# Interface substitutions in a minibinder against a bacterial SH3 domain protein

The starting design was a 94-residue minibinder that rested its second and third helices, and the loop between them, against a bacterial variant SH3 domain-containing protein. All structures and outcomes described here were computed, not measured.

Target sequence: MYYKVAEAHESNYPNPITIKKGTKVKVGDKYNGPENWEKWRYCYTLDNRTEGWVPEQLLVIENEYGIILEDYTAKELNVEKNEIVKGIKELNGWLWCVKLIDNDEGWLPKEKLRS

Starting design: QLSPSTEAFLESVKDGGELVAEDVQFLLQIEASLRRLENSQALDPAAKAENVNAARGIIVNDEHQIEDKLDPGASERRMDARRVARGLPSYDQQ

Structure prediction before any mutation:
């Protein structure tokens, strides 16, 4: 499904956590903001090279560790208003998208998109 | 550097003002993106053709939305014209 970008988005993470299916990670805090974002966990790779927010539904969590159920990256797209993206899958209000201009891929907050 | 058809379309709807202002701005942006896409070396020819076709479809759809905002009967007339071109009866014939 195609969307137009209603509000520009820039990635905040130059080195987003990127993990392969079956990888063990250290599971940290839930998001503790003003909204109920209990569906996200902050995770660390065991080598301490990367960290980031991971959708809880992709983790099997036991105590302070988790196993990722599929390949995952927290990579976000950089987009300008009125760019066109193709939406692939949605998790927790974020949409994995493909930019029409160059086929670059990454997450965008769905609230910044219009269909 | 708009295509001639888009330039003519925008002239035809220039009286729409704020009612269609967002749609017109989107049309200008997607035309600019399409031009960059056509000139891009980042995509293989098949991927480029697919994305160009998608962009052109989005342009046509946005033009129809502008027309529909300015002329509530435009959608029915477009459908009726397609029926007549295929040899089907017009919706307004009794």
């Amino acid at each position: 499904m195609y969307y137009k970008v209603a509000e520009a988005h820039e990635s905040n993470y130059p080195n987003p956590i990127t993990i392969k299916k079956g990888t063990k990670v250290k599971v940290g805090d839930k998001y503790n903001g003003p909204e109920n974002w209990e569906k996200w966990r902050y995770c660390y790779t065991l080598d301490n090279r990367t960290e980031g927010w991971v959708p809880e539904q992709l983790l099997v969590i036991e105590n302070e560790y988790g196993i990722i159920l599929e390949d995952y990256t927290a990579k976000e797209l950089n987009v300008e208003k009125n760019e066109i993206v193709k939406g692939i899958k949605e998790l927790n209000g974020w949409l994995w998208c493909v930019k029409l201009i160059d086929n670059d891929e990454g997450w965008l907050p769905k609230e910044k998109l219009r269909s | 550097q708009l295509s001639p058809s888009t330039e003519a379309f925008l002239e035809s709807v220039k009286d729409g003002g704020e009612l269609v202002a967002e749609d017109v701005q989107f049309l200008l942006q997607i035309e600019a993106s399409l031009r960059r896409l056509e000139n891009s070396q980042a995509l293989d020819p098949a991927a480029k053709a697919e994305n160009v076709n998608a962009a052109r479809g989005i342009i046509v759809n946005d033009e129809h939305q502008i027309e529909d905002k300015l002329d509530p009967g435009a959608s029915e007339r477009r459908m009726d014209a397609r029926r007549v071109a295929r040899g089907l009866p017009s919706y307004d014939q009794q």

Binder helix 2 lay against the target's strand residues Lys4, Asn82 and Ile84 and its loop residue Ile101. The binder's connecting loop met target Asp102 and Asn103, while helix 3 touched target Tyr2, Leu100 and Asn103. Each variant was made from and compared with the working design, the highest-ranked binder up to that point.

## 1. Position 37

The first variant had valine in place of Leu37, a helix 2 residue that touched target Ile101. Predicted binding was much stronger, and this became the working design. Val37 reached both Leu100 and Ile101 of the target, and binder Arg36 gained contact with Ile101. The shorter side chain probably let the helix settle closer to this hydrophobic loop.

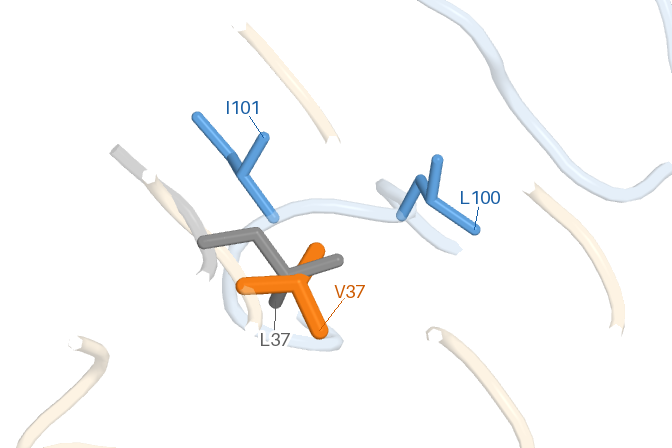
Valine (orange) in place of Leu37 (gray), with target Leu100 and Ile101 (blue). Throughout, dashed lines are the polar contacts of just the one model drawn; a bond that most other predictions lack is treated as absent in the text.

## 2. Positions 22 and 43

Arginine in place of Glu22, which had no steady target contact, was combined with tyrosine in place of Leu43, which lay against target Asp102 and Asn103. The variant ranked far lower and was set aside. No reliable binding arrangement was obtained. The tyrosine ring may have crowded the target loop, but the charge reversal at position 22 could also have contributed.

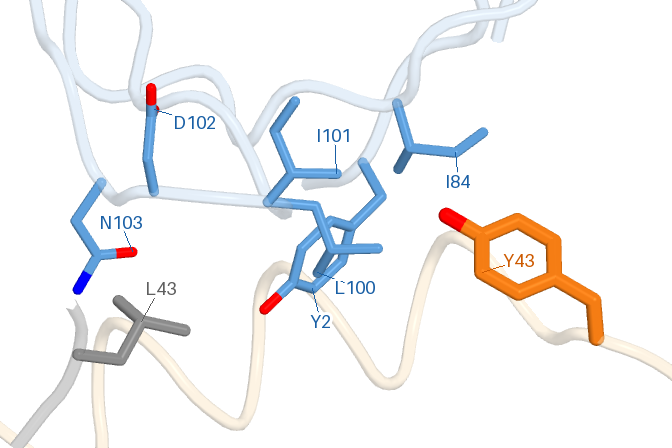
Tyrosine in place of Leu43, overlaid on the earlier pose, with target Tyr2, Ile84 and Leu100 to Asn103.

## 3. Positions 29 and 33

Helix 2 received proline in place of Gln29, which contacted target Asn82, and phenylalanine in place of Ser33, which grazed target Leu100 and Ile101. The calculation strongly disfavored the pair, and neither was kept. The binder could not be placed with confidence. Proline tends to disrupt helices and phenylalanine needs much more room than serine, so either could have been responsible.

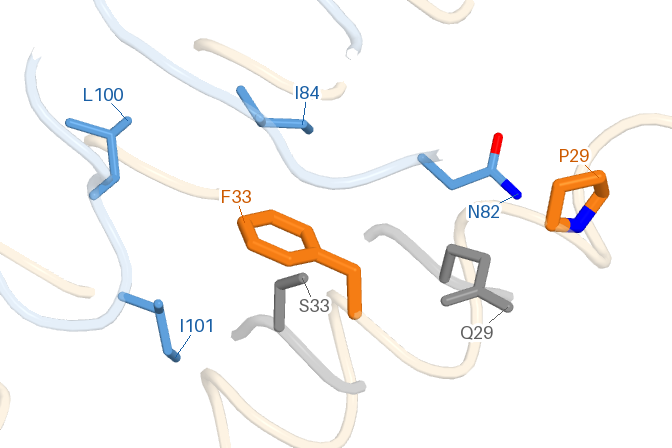
Phenylalanine in place of Ser33 and proline in place of Gln29, with target Asn82, Ile84, Leu100 and Ile101.

## 4. Positions 29 and 55

This variant carried aspartate in place of Gln29, which touched target Asn82, and leucine in place of Ala55, a helix 3 residue just within reach of target Leu100. It ranked higher, and both substitutions were carried forward. Asp29 kept the Asn82 contact and formed a salt bridge with target Lys4, while Leu55 lay against target Ile84 and Leu100. Ile84 also gained contact with binder Ser33 and lost it with binder Phe26. Charge pairing and fuller hydrophobic packing were both plausible causes, and neither was tested alone.

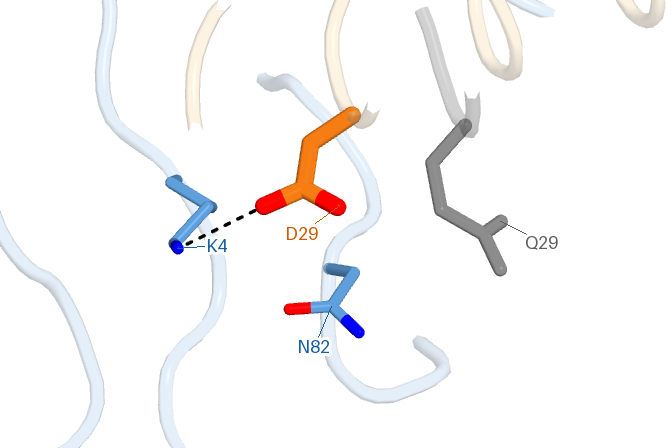
Aspartate in place of Gln29, with target Lys4 and Asn82.

## 5. Position 33

Alanine was tested in place of Ser33, which now rested against target Ile84. The substitution was predicted to be neutral, and serine stayed. Ala33 made the same contact, suggesting that the hydroxyl group added little.

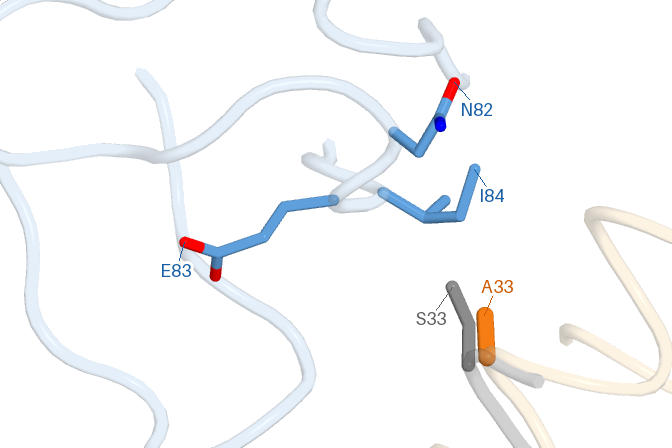
Alanine in place of Ser33, with target Asn82, Glu83 and Ile84.

## 6. Positions 42 and 43

The binder loop received leucine in place of Ala42, which touched target Asp102, and serine in place of Leu43, which spanned target Ile101, Asp102 and Asn103. Predicted binding was weaker, so the working design stood. Leu42 reached Asp102 and Asn103, but Ser43 made no steady contact. A leucine one position earlier apparently could not replace the packing of Leu43.

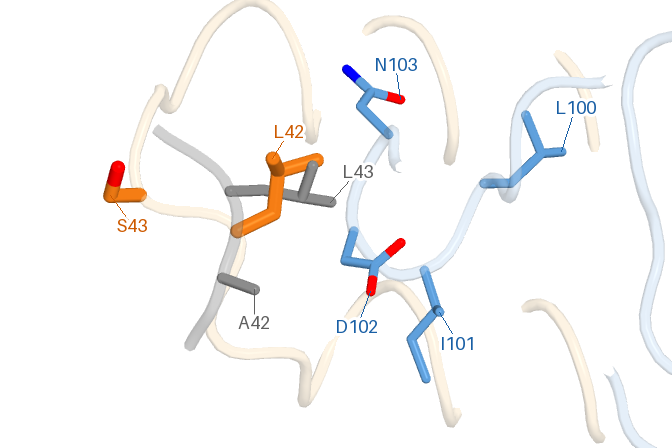
Leucine in place of Ala42 and serine in place of Leu43, with target Leu100 to Asn103.

## 7. Position 30

The next variant had leucine in place of Ile30, a helix 2 neighbor of target Ile84. It ranked about the same and was not adopted. Leu30 still touched Ile84, consistent with a site that accepted either branching pattern at this size.

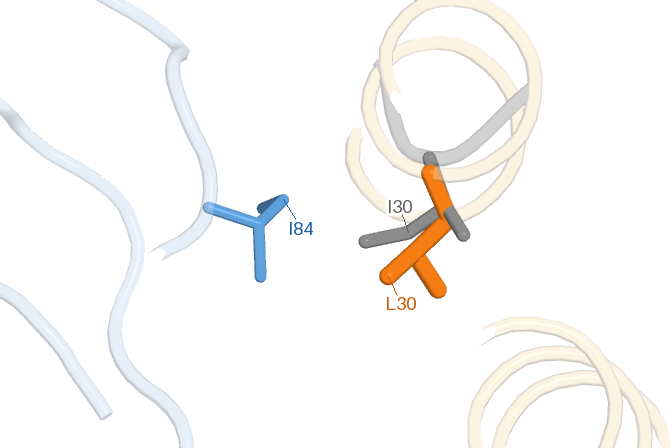
Leucine in place of Ile30, with target Ile84.

## 8. Position 51

Serine was introduced in place of Asn51 in helix 3. The asparagine lay against target Leu100 and hydrogen-bonded both to its backbone and to target Asn103. Predicted binding was much weaker, and asparagine was retained. Ser51 preserved the Leu100 interactions but lost the bond to Asn103, probably being too short to bridge both partners. Packing was also lost between binder Asp29 and target Lys4, and between binder Ser33 and target Ile84.

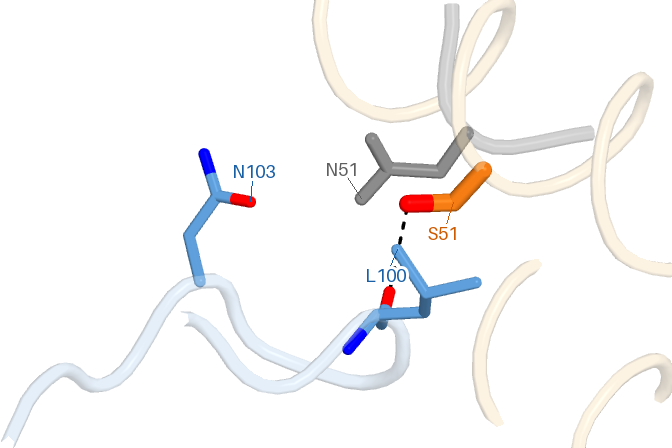
Serine in place of Asn51, with target Leu100 and Asn103.

## 9. Positions 36 and 43

Glutamine in place of Arg36, which brushed target Asn82, Glu83 and Ile101, was paired with glycine in place of Leu43, which covered target Ile101 to Asn103. The combination was predicted to be strongly deleterious and was dropped. Gln36 only grazed Ile101, and Gly43 had no lasting contact. Loss of the leucine was a likely cause, although removing a positive charge near target Glu83 may also have mattered.

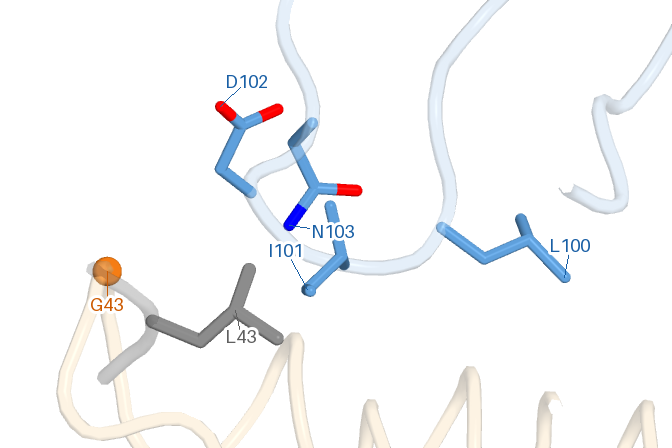
Glycine in place of Leu43, with target Leu100 to Asn103.

## 10. Position 26

This variant had tyrosine in place of Phe26, a helix 2 residue lying against target Lys4. Predicted binding was essentially unchanged, and phenylalanine remained. Tyr26 kept the contact, presumably through the aromatic ring common to both residues.

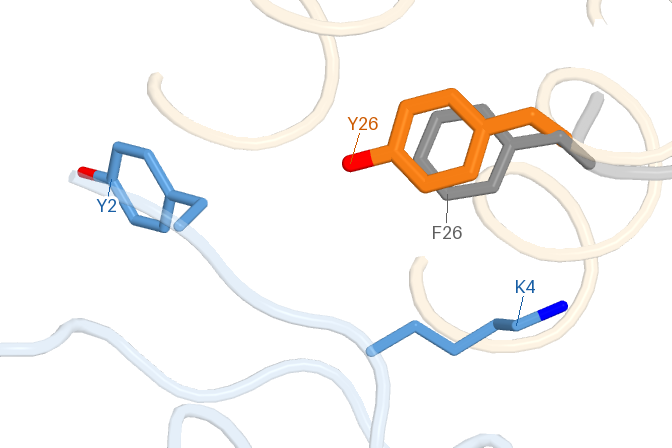
Tyrosine in place of Phe26, with target Tyr2 and Lys4.

## 11. Positions 29 and 30

Tryptophan in place of Asp29, which touched target Asn82 and paired with target Lys4, accompanied valine in place of Ile30, which contacted target Ile84. The variant ranked lower and was not kept. Trp29 retained only the Asn82 contact, and Val30 still met Ile84, although binder Ser33 no longer did. The missing salt bridge offered a likely explanation, but the effect of the smaller valine could not be separated from it.

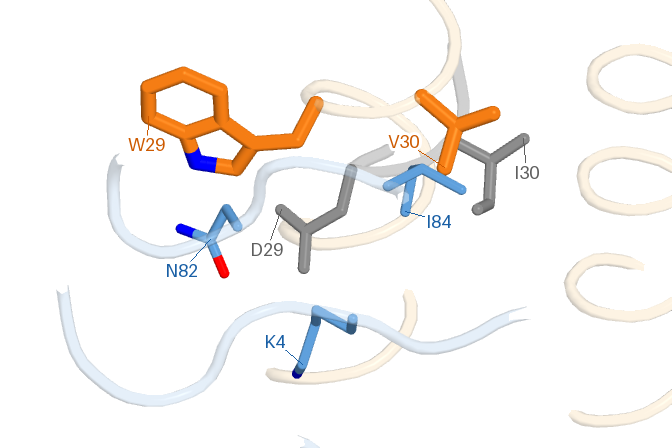
Tryptophan in place of Asp29 and valine in place of Ile30, with target Lys4, Asn82 and Ile84.

## 12. Position 40

Valine was examined in place of Ser40, a loop residue that touched target Ile101 and hydrogen-bonded to its backbone. The calculation disfavored it, and serine stayed. Val40 remained against Ile101 without the hydrogen bond, while binder Ser33 and Ala42 lost contact with target Ile84 and Asp102, respectively. The serine's bond probably helped position the binder loop.

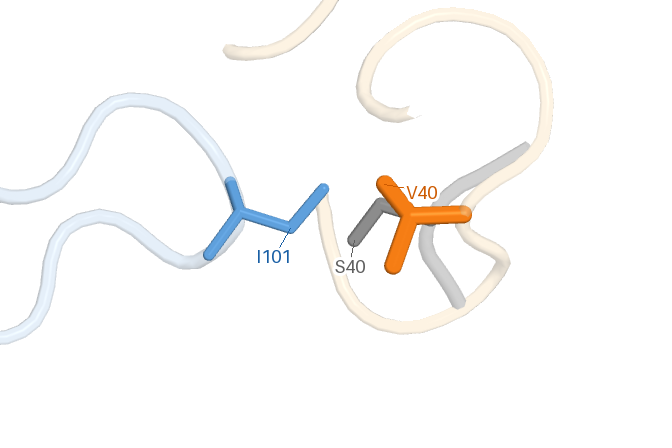
Valine in place of Ser40, with target Ile101.

## 13. Position 30

Helix 2 received tryptophan in place of Ile30, which rested on target Ile84. Predicted binding weakened, leaving the working design as it was. Trp30 also touched Ile84, so the contacts did not explain the result. Since leucine had been tolerated, the bulkier ring may have fitted poorly.

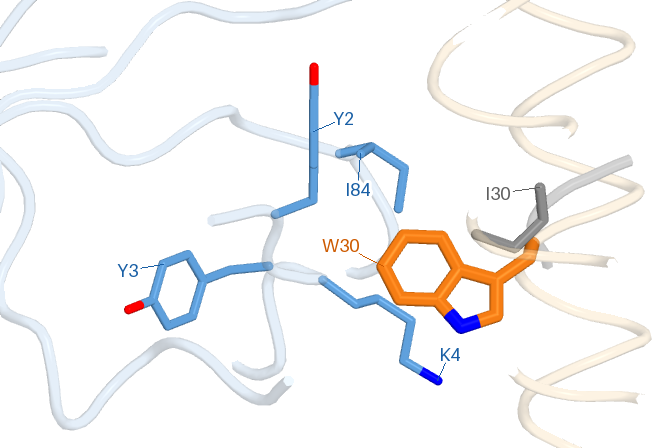
Tryptophan in place of Ile30, with target Tyr2, Tyr3, Lys4 and Ile84.

## 14. Position 11

Glutamine was tested in place of Glu11, a helix 1 residue without steady target contact. The ranking was much the same, and the substitution was left out. Gln11 likewise stayed clear of the target, so the charge here probably mattered little.

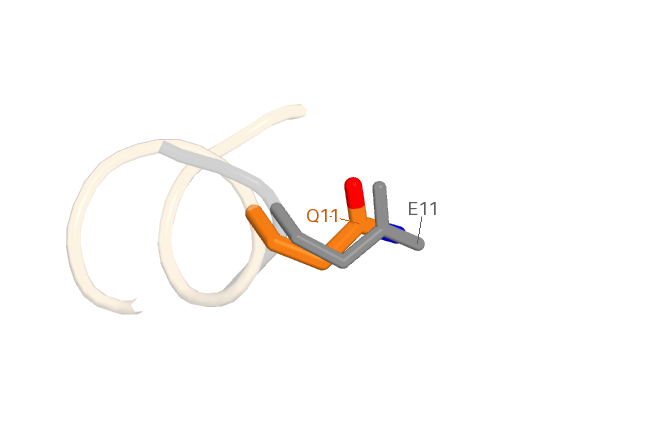
Glutamine in place of Glu11, with no target residue near enough to be drawn.

## 15. Position 58

This variant carried tryptophan in place of Ile58, which met target Tyr2 from helix 3. It was predicted to be neutral and was not adopted. Trp58 reached target Tyr2, Tyr3 and Ile84. In addition, binder Phe26 touched target Ser115 and binder Arg36 hydrogen-bonded to the backbone of target Asn82, while binder Ile30 left Ile84. The cost of accommodating the large ring may have offset the broader contact.

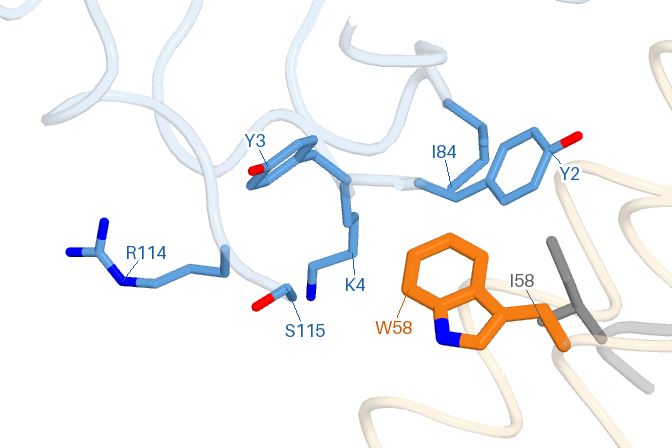
Tryptophan in place of Ile58, with target Tyr2, Tyr3, Lys4, Ile84, Arg114 and Ser115.

## 16. Position 58

Leucine was then tested in place of Ile58, beside target Tyr2. The calculation favored this variant, which became the working design. Leu58 kept the Tyr2 contact, and target Ile84 exchanged binder Ile30 for Phe26 as a partner. These contacts gave no clear explanation. Leucine's greater helix propensity or its different shape may have improved the fit.

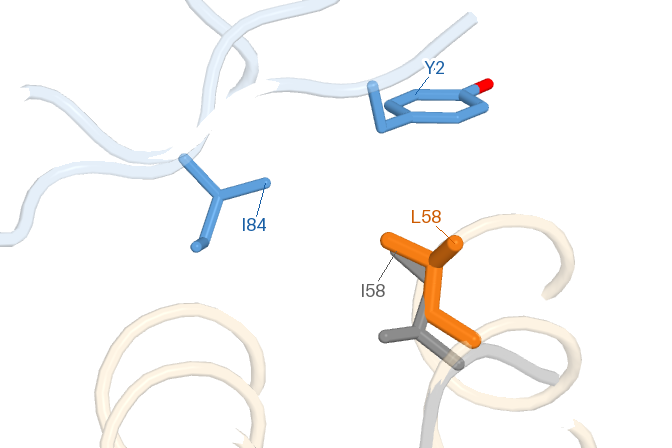
Leucine in place of Ile58, with target Tyr2 and Ile84.

## 17. Positions 37 and 43

Leucine in place of Val37, which touched target Leu100 and Ile101, was combined with proline in place of Leu43, which lay across target Ile101 to Asn103. The variant ranked far lower and was discarded. Leu37 reached only Ile101, and Pro43 made no steady contact. Binder Ser40 lost its hydrogen bond, and binder Ser33 and Ala42 parted from target Ile84 and Asp102. Restoring Leu37 reversed a large predicted gain, and proline may have added to the loss by reshaping the loop.

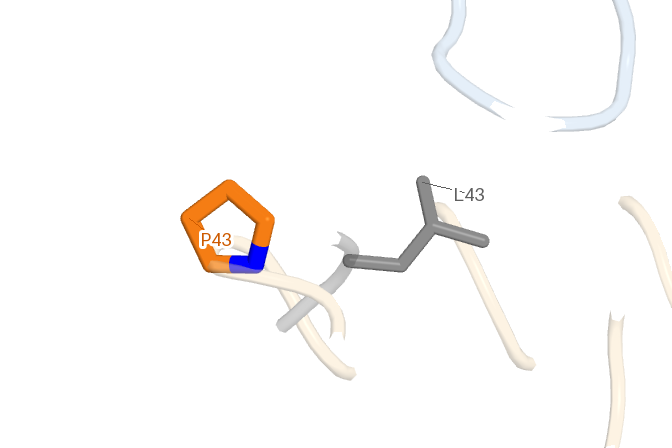
Proline in place of Leu43, with the earlier binder overlaid on the new pose and no target residue near enough to be drawn.

## The final design and what the target favors

Variant 16 was the best overall and ranked far above the starting design, from which it differed by Asp29, Val37, Leu55 and Leu58. Its interface was predicted with confidence.

Final design: QLSPSTEAFLESVKDGGELVAEDVQFLLDIEASLRRVENSQALDPAAKAENVNALRGLIVNDEHQIEDKLDPGASERRMDARRVARGLPSYDQQ

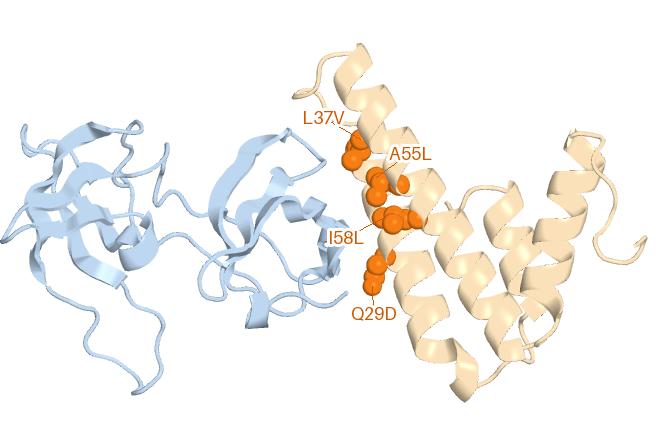
The final complex, with the target in pale blue, the binder in pale orange and side chains that differ from the start as orange spheres.

The predictions favored aliphatic side chains of moderate size on the target's hydrophobic surface. Single substitutions supported binder Val37 against target Leu100 and Ile101, and binder Leu58 against target Tyr2. Binder Leu55, against target Ile84 and Leu100, was favored jointly with binder Asp29, which paired with target Lys4. The calculations also preferred specific hydrogen bonds, from binder Asn51 to target Asn103 and the Leu100 backbone, and from binder Ser40 to the target Ile101 backbone. Every variant lacking binder Leu43 ranked lower, although each carried a second substitution.

There was latitude for phenylalanine or tyrosine at binder position 26, isoleucine or leucine at 30, and serine or alanine at 33. The predictions argued against tryptophan at 30, leucine at 37, valine at 40 and serine at 51 and, less directly, against proline at 29 or 43. Overall, they favored close fit and matched polar partners over added bulk.